Side-chain swaps in a nanobody against a DUF3168 domain protein

Our target was a DUF3168 domain containing protein from Laribacter hongkongensis, represented by this sequence: MASPEEKLVAAVSPLCAGRLFPDFAPLGTLRPYAIWQQVGGTDVVFVDGDTADQLGVRFQIEVWADTRQQASMLMRQIAATLSAPPVLAESQGGAAARTDDANLRGSMQDFIIWGDA

Our starting binder was this nanobody, numbered sequentially along the chain, as is the target: QVQLQESGGGLVQAGGSLRLSCKASGIIFSRYYFTWYRQAPGKERELVALIYVGGITFTVDSVKGRFTISRDNVQNTVYLEMNNLKPEDTAVYYCNAHLVGTELNYWGQGTQVTVSS

Co-folded model of the target and the binder:
Amino acid sequence: MASPEEKLVAAVSPLCAGRLFPDFAPLGTLRPYAIWQQVGGTDVVFVDGDTADQLGVRFQIEVWADTRQQASMLMRQIAATLSAPPVLAESQGGAAARTDDANLRGSMQDFIIWGDA
Amino acid sequence: QVQLQESGGGLVQAGGSLRLSCKASGIIFSRYYFTWYRQAPGKERELVALIYVGGITFTVDSVKGRFTISRDNVQNTVYLEMNNLKPEDTAVYYCNAHLVGTELNYWGQGTQVTVSS
């Protein structure tokens, strides 16, 4: 059984040619790319009376691209992939548009991913 | 002073194998995630494989099943094991070290890999 982070990496990295980074991307990273942050607490779910068999982790995913259409498209692909088997993530609200000072366009969305402790 | 020293490149016939090394000094190795990139003449530098702090890895589709990234926290070295090499794998290969939670990252000087048909 994979951890939530393993599930995140396996599902998202192929969509951006491996350009998935924790917290910050290296300066000069090709677009599009994605970053993640763990936000909120880690949930614990008991299975068959055992403690901490599964964890639910809330991840905030940001995608960054040269255009808003590219950012939106990548986020829709991420959401679709994470929401489908085998991950079955729970999306948390809709995607939010972002911009930064480098003229990049972003999209941000939270997901709860369940996996082994 | 942070330094990344790549080695292990060279000329090899198609179908052959090489192991690239990236020796890191001047850092707390366990706090960094590492990425191998490559750049062929006239092309953009592209991501090949990543290894995160926790040991989770990703390898891009074009080299999946042929290349394996690994890290040795005792020797402060990251490896790229390359098998079944093809002429299209010819490039300069670069190691990147990124301090988790920050924008700080460093590049090696690169090592040439040439695969003859």

Every structure and outcome that follows is a computed prediction, and none has been tested at the bench.

The first mutant carried N96F in the binder's CDR3, a swap that likely disfavored complex formation by a wide margin. N96 had only grazed the target's P26, whereas the phenylalanine lay against both F24 and P26. Some contacts appeared elsewhere, but the binder's I56 lost the target's E5 and V9, and its H98 lost P26. The larger ring may have made room for itself by shifting the rest of the interface. N96 stayed.

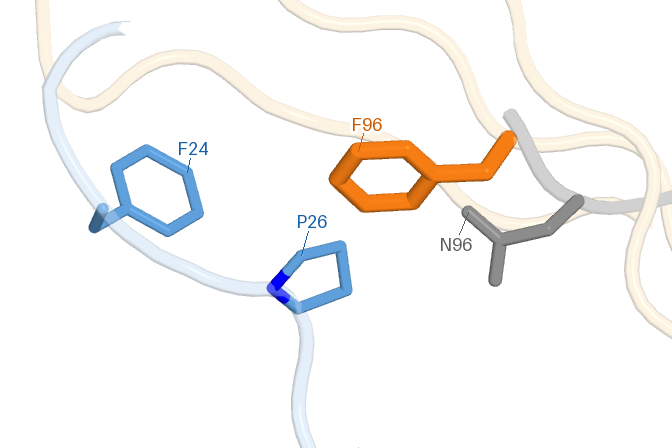
The binder's N96F swap beside target F24 and P26, with the old side chain in gray, the new one in orange and target residues in blue. In every panel, a dashed line is a polar contact in that particular model; some don't hold up in repeat predictions, and the text doesn't count them.

Next came G54S in CDR2, and the predicted verdict was an improved binder. The glycine had made no lasting contact, while the serine formed a hydrogen bond to E5 on a target helix. A small hydroxyl group is a natural partner for a carboxylate, which plausibly explains the gain. This became the best design so far.

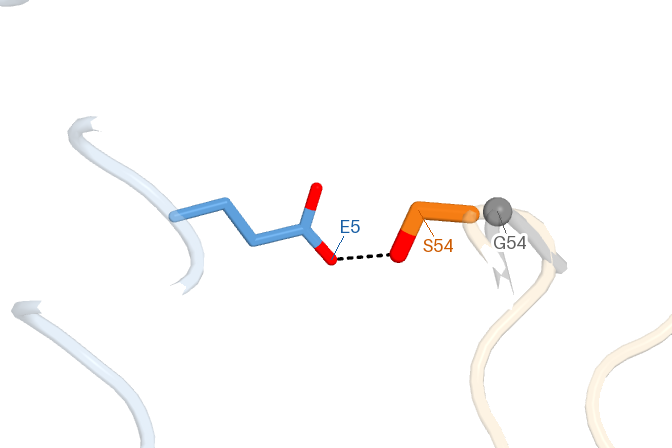
The binder's G54S swap beside target E5.

For G101D in CDR3, the prediction amounted to a neutral change. The glycine backbone had hydrogen bonded to the target's D23, and the aspartate instead put one negative charge beside another. Meanwhile, the binder's E103 left the target's F24, and both E103 and N105 found hydrogen bonds to the backbone of target L27. Gains and losses may have cancelled, and the swap was not kept.

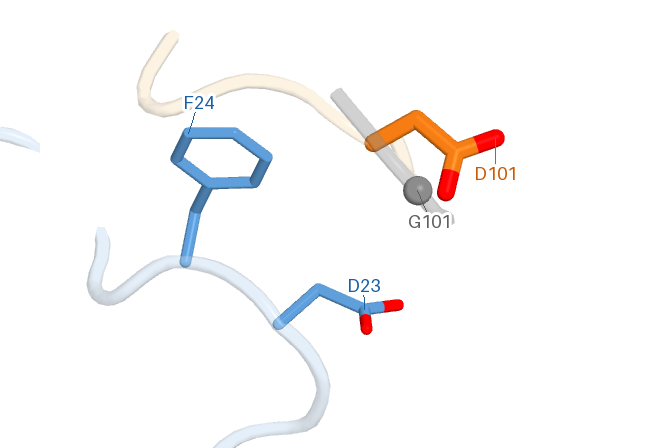
The binder's G101D swap with target D23 and F24.

Judged against the best design so far, Y52R in CDR2 was predicted to diminish binding greatly. The tyrosine had rested on the target's V9 and P22 and hydrogen bonded to the backbone of L20. With arginine, the binder could not be placed reliably, so we can only infer that a flexible, charged chain suited this largely nonpolar spot poorly.

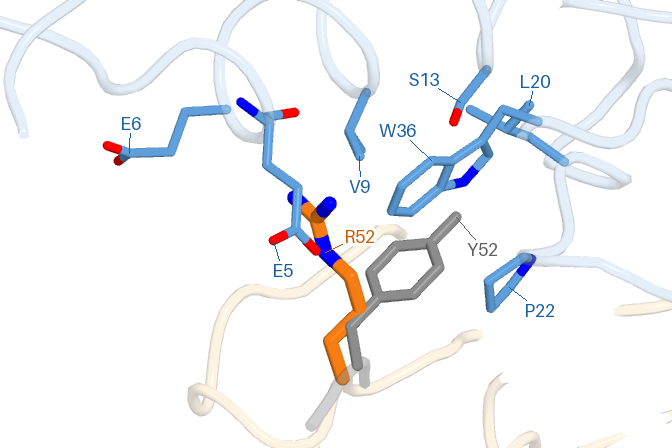
The binder's Y52R swap, laid onto the earlier design's pose, with target residues including V9, L20, P22 and W36.

V100Q in CDR3 likely favored complex formation. The valine had scarcely reached the target's D23, but the longer glutamine settled against P22. The binder's Y33 also recovered a hydrogen bond to the backbone of target F24, which it had made in the starting design. Extra reach may have helped seat the loop, and V100Q joined G54S in the best design so far.

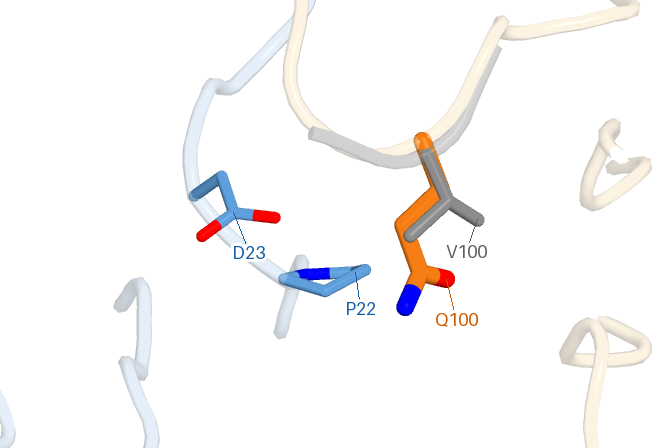
The binder's V100Q swap with target P22 and D23.

The next mutant paired Y33L in CDR1 with G101L, and the computed verdict was an equivalent binder. L33 still covered the target's F21 and P22, and L101 leaned on D23, but both positions gave up their hydrogen bonds. New ones, from the binder's H98 and E103 to the target backbone at F24 and L27, may have offset this and some lost framework contacts. We cannot separate the effects of the two swaps, and neither was carried forward.

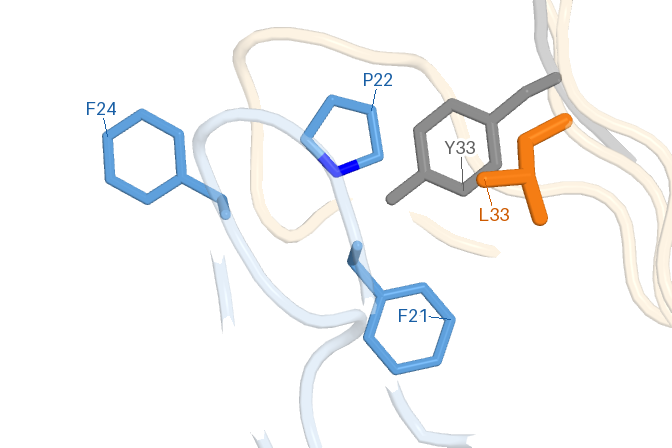
The binder's Y33L swap with target F21, P22 and F24.

Taken together, H98V and N105W in CDR3 came out as a neutral change in the prediction. The histidine had lain against the target's F24 and P26, while the valine only brushed P26. The tryptophan kept the asparagine's contact with P26 and extended to L27. A gain at one position may have hidden a loss at the other, and the pair was set aside.

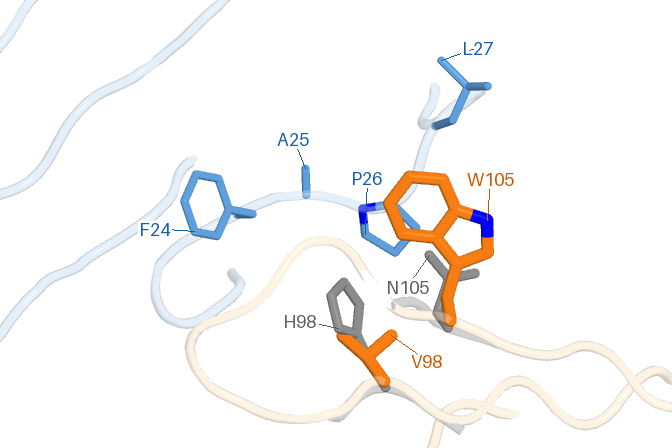
The binder's H98V and N105W swaps with target F24, A25, P26 and L27.

Compared with the best design so far, H98M brought no real change in expected binding. Methionine preserved the histidine's contacts with the target's F24 and P26 and touched A25 as well. That suggests that covering this loop mattered more than the histidine ring itself. H98 remained.

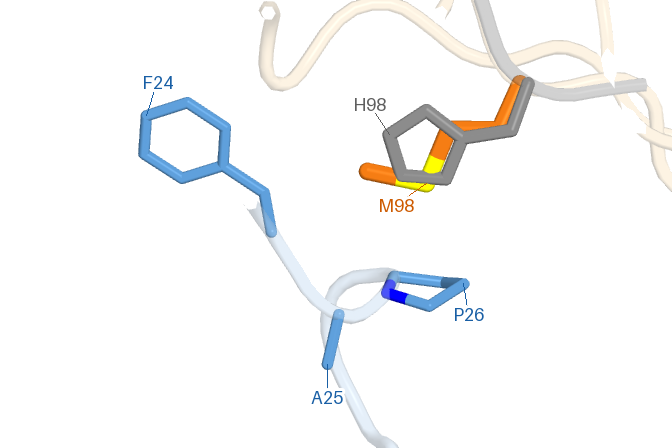
The binder's H98M swap with target F24, A25 and P26.

Y52N likely disfavored complex formation, and strongly so. In the best design so far, the tyrosine touched the target's V9, P22 and W36 while bonding to the backbone of L20. The mutant had no dependable binding arrangement. Asparagine can form hydrogen bonds too, but it presumably lacked the reach and broad nonpolar face of the ring.

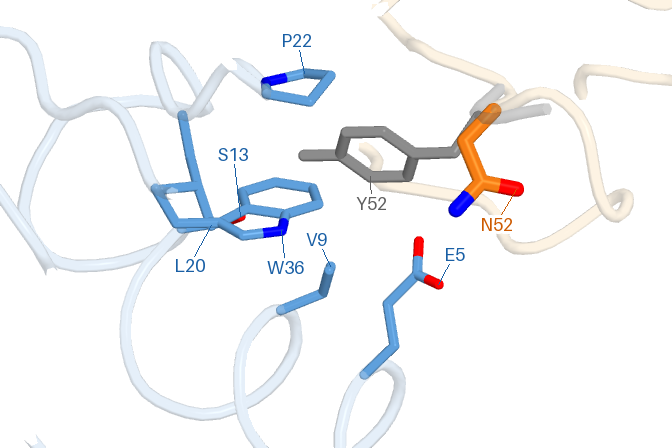
The binder's Y52N swap, laid onto the earlier design's pose, with target residues including V9, L20, P22 and W36.

For N105D, the modelled verdict was an equivalent binder. Aspartate sat against the target's P26 just as the similarly shaped asparagine had, so this contact seemed indifferent to the added charge. The swap was not adopted.

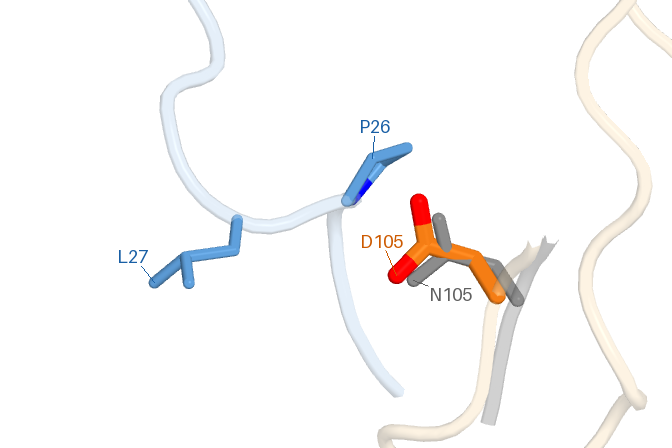
The binder's N105D swap with target P26 and L27.

S54D was, in short, a predicted setback. The serine's hydrogen bond to the target's E5 gave way to a carboxylate close to that same glutamate. Losing a donor and adding repulsion would account for the result, and would fit serine's earlier advantage over glycine. S54 stayed.

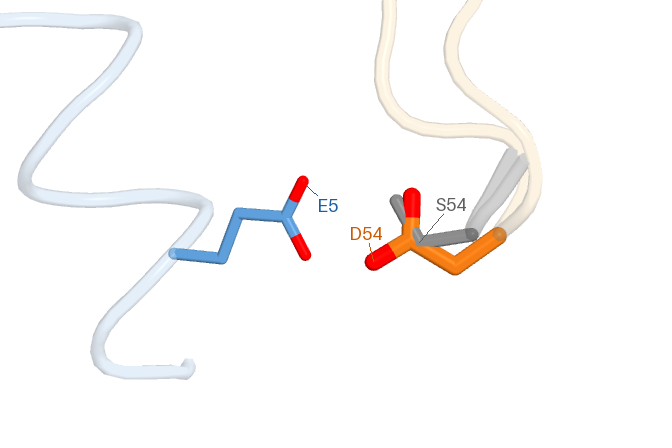
The binder's S54D swap beside target E5.

Set against the best design so far, Y52K gave much weaker predicted binding. Once again, no trustworthy placement emerged without the tyrosine's contacts to the target's V9, L20, P22 and W36. Arginine, asparagine and lysine had all fared badly, whether charged or neutral, which points to loss of the aromatic ring and its hydroxyl as the shared cause.

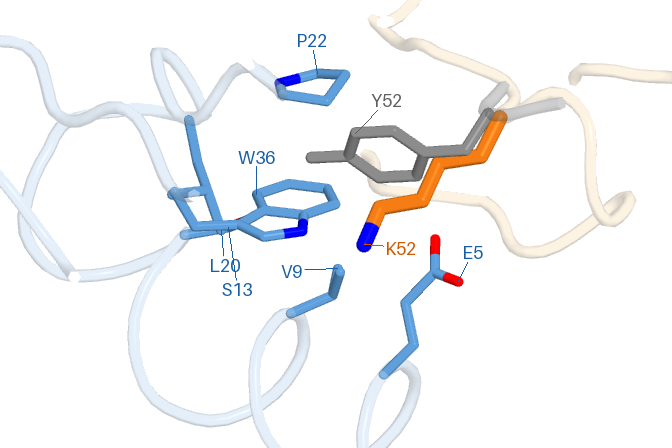
The binder's Y52K swap, laid onto the earlier design's pose, with target residues including V9, L20, P22 and W36.

H98L likely disfavored complex formation. Leucine held on to the target's P26 but lost F24. The binder's Y33 also lost its hydrogen bond, and framework residues E44 and L47 came away from target L30 and F21, respectively. A branched chain may have followed this loop less well than histidine or methionine did. Valine had lost F24 without an overall penalty, but it had been accompanied by N105W.

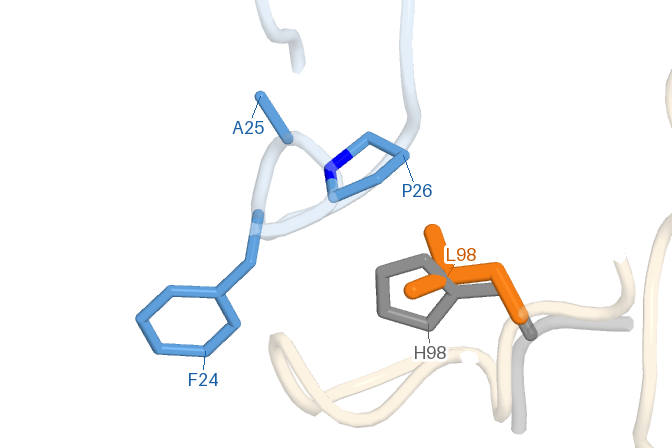
The binder's H98L swap with target F24, A25 and P26.

With L50A in CDR2, the predicted verdict was a severely impaired binder. The leucine had pressed against the ring of the target's F21, and the alanine mutant found no convincing position on the target. A lone methyl group was probably too small to fill that nonpolar space.

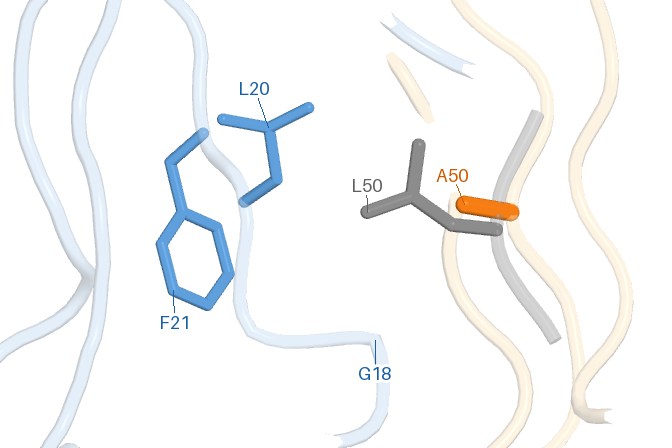
The binder's L50A swap with target G18, L20 and F21.

I56W, also in CDR2, amounted to a large computed setback. The isoleucine had fitted against E5, E6 and V9 on the target helix. The mutant's placement was too uncertain to read contacts from, but tryptophan may simply have been too bulky to lie there. I56 was retained.

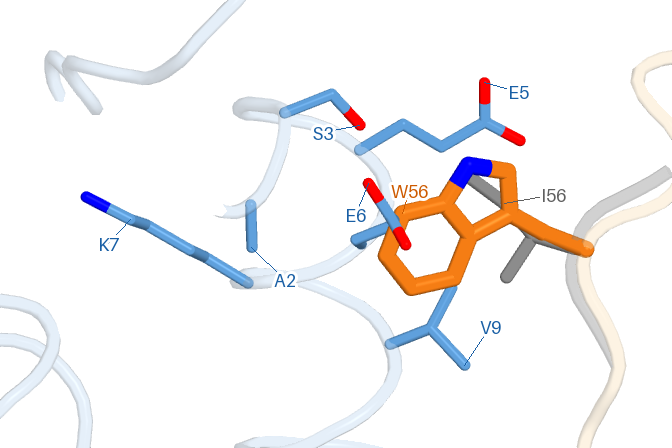
The binder's I56W swap, laid onto the earlier design's pose, with target residues including E5, E6 and V9.

Relative to the best design so far, H98R sharply reduced predicted binding. The histidine had covered the target's F24 and P26, and with arginine no reliable complex emerged. A long, positively charged side chain was presumably harder to accommodate on this nonpolar stretch than any of the uncharged replacements.

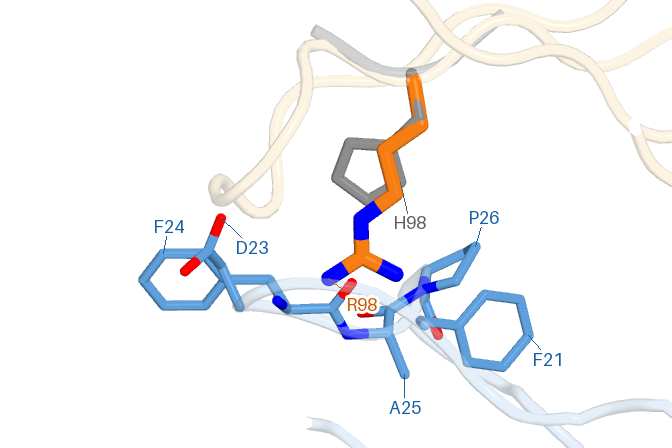
The binder's H98R swap, laid onto the earlier design's pose, with target F21, D23, F24, A25 and P26.

Y33F and L50I, made together, likely favored complex formation. F33 kept the tyrosine's contacts with the target's F21 and P22 while giving up the hydrogen bond to F24, and I50 met F21 as the leucine had. These contacts do not explain the gain, and neither swap can be credited alone. Both entered the best design so far.

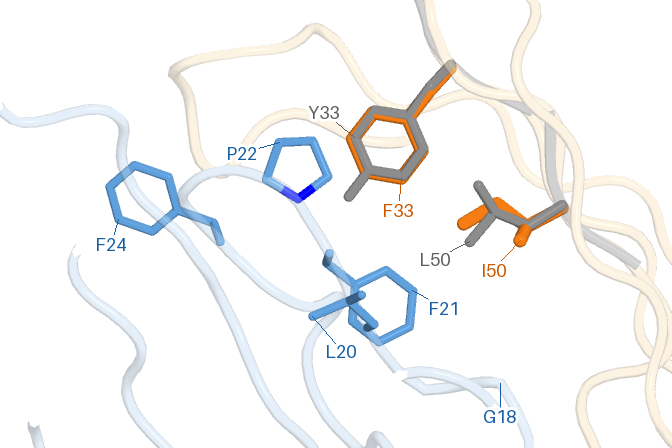
The binder's Y33F and L50I swaps with target G18, L20, F21, P22 and F24.

For G101W, the computed verdict was an impaired binder. The tryptophan lay against the target's D23, replacing the glycine's backbone hydrogen bond. The aspartate and leucine mutants had also lost that bond, but they had gained others elsewhere. No such compensation appeared here, which may explain the difference. G101 stayed.

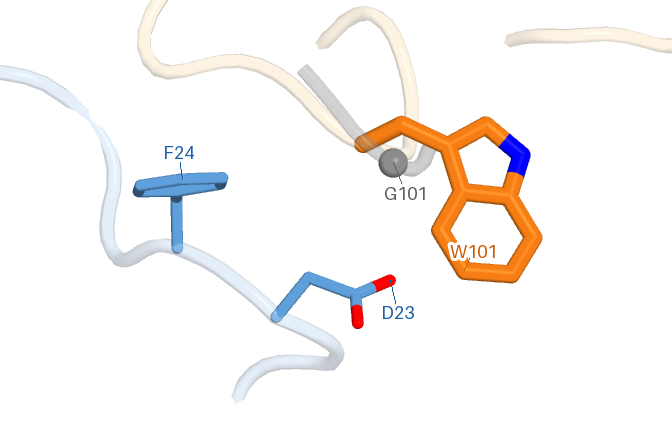
The binder's G101W swap with target D23 and F24.

F33A came out as a major predicted setback. The phenylalanine had covered the target's F21 and P22, whereas the alanine touched F24 instead. The binder's E44 also lost target L30, and its L47 lost R19 and F21. Since tyrosine, leucine and phenylalanine had all maintained contact with F21 and P22, nonpolar bulk at binder position 33 seemed to help hold the wider interface in place. The swap was dropped.

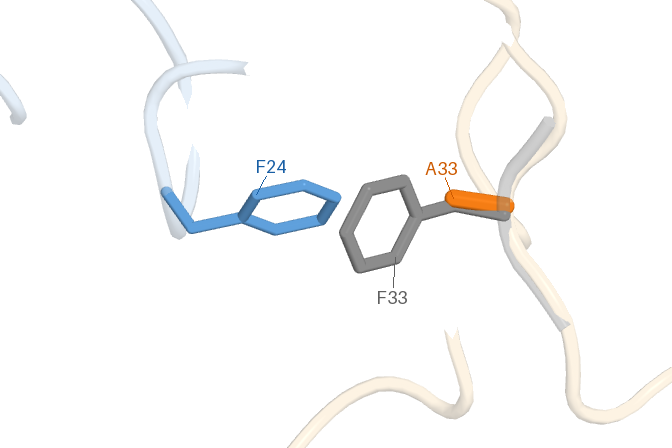
The binder's F33A swap beside target F24, with the old binder laid onto the new pose.

The best design overall therefore carried Y33F, L50I, G54S and V100Q. It was predicted to be a far better binder than the starting design, with a confidently modelled interface, and this was its sequence: QVQLQESGGGLVQAGGSLRLSCKASGIIFSRYFFTWYRQAPGKERELVAIIYVSGITFTVDSVKGRFTISRDNVQNTVYLEMNNLKPEDTAVYYCNAHLQGTELNYWGQGTQVTVSS

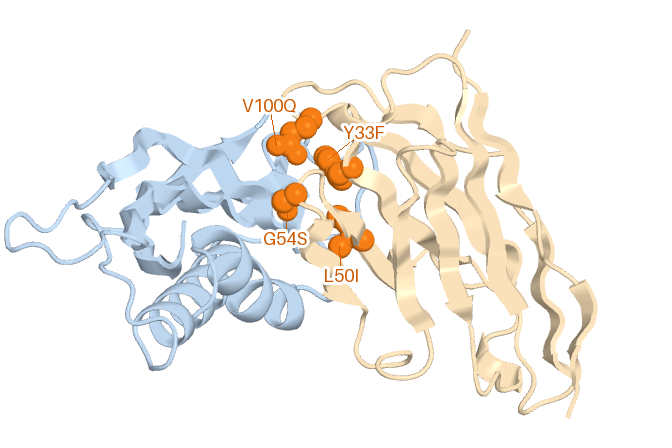
The whole final complex, with the target in pale blue, the binder in pale orange and the side chains changed by Y33F, L50I, G54S and V100Q as orange spheres.

So what did this target want from a binder? The predictions favored a well-filled nonpolar center around the target's F21 and P22. On the binder, that meant a sizeable hydrophobic side chain at 33 and leucine or isoleucine at 50, with F33 and I50 the best pairing tried. It also meant tyrosine at 52, whose ring met the target's V9, P22 and W36 and which bonded to the backbone of L20.

Around that center, the predictions favored a small hydrogen bond donor at binder position 54 facing target E5, isoleucine at 56 against the helix, and glutamine at 100 reaching target P22. Histidine or methionine at 98 suited the target loop from F24 to P26. Binder positions 101 and 105 were more tolerant, although no mutant with a swap at either came out ahead.

The predictions argued against shrinking binder positions 33 or 50 to alanine, trading the ring at 52 for a polar or charged chain, placing an acid at 54, or using leucine or arginine at 98. They also argued against large rings at 56, 96 and 101, even where the ring made new contacts of its own.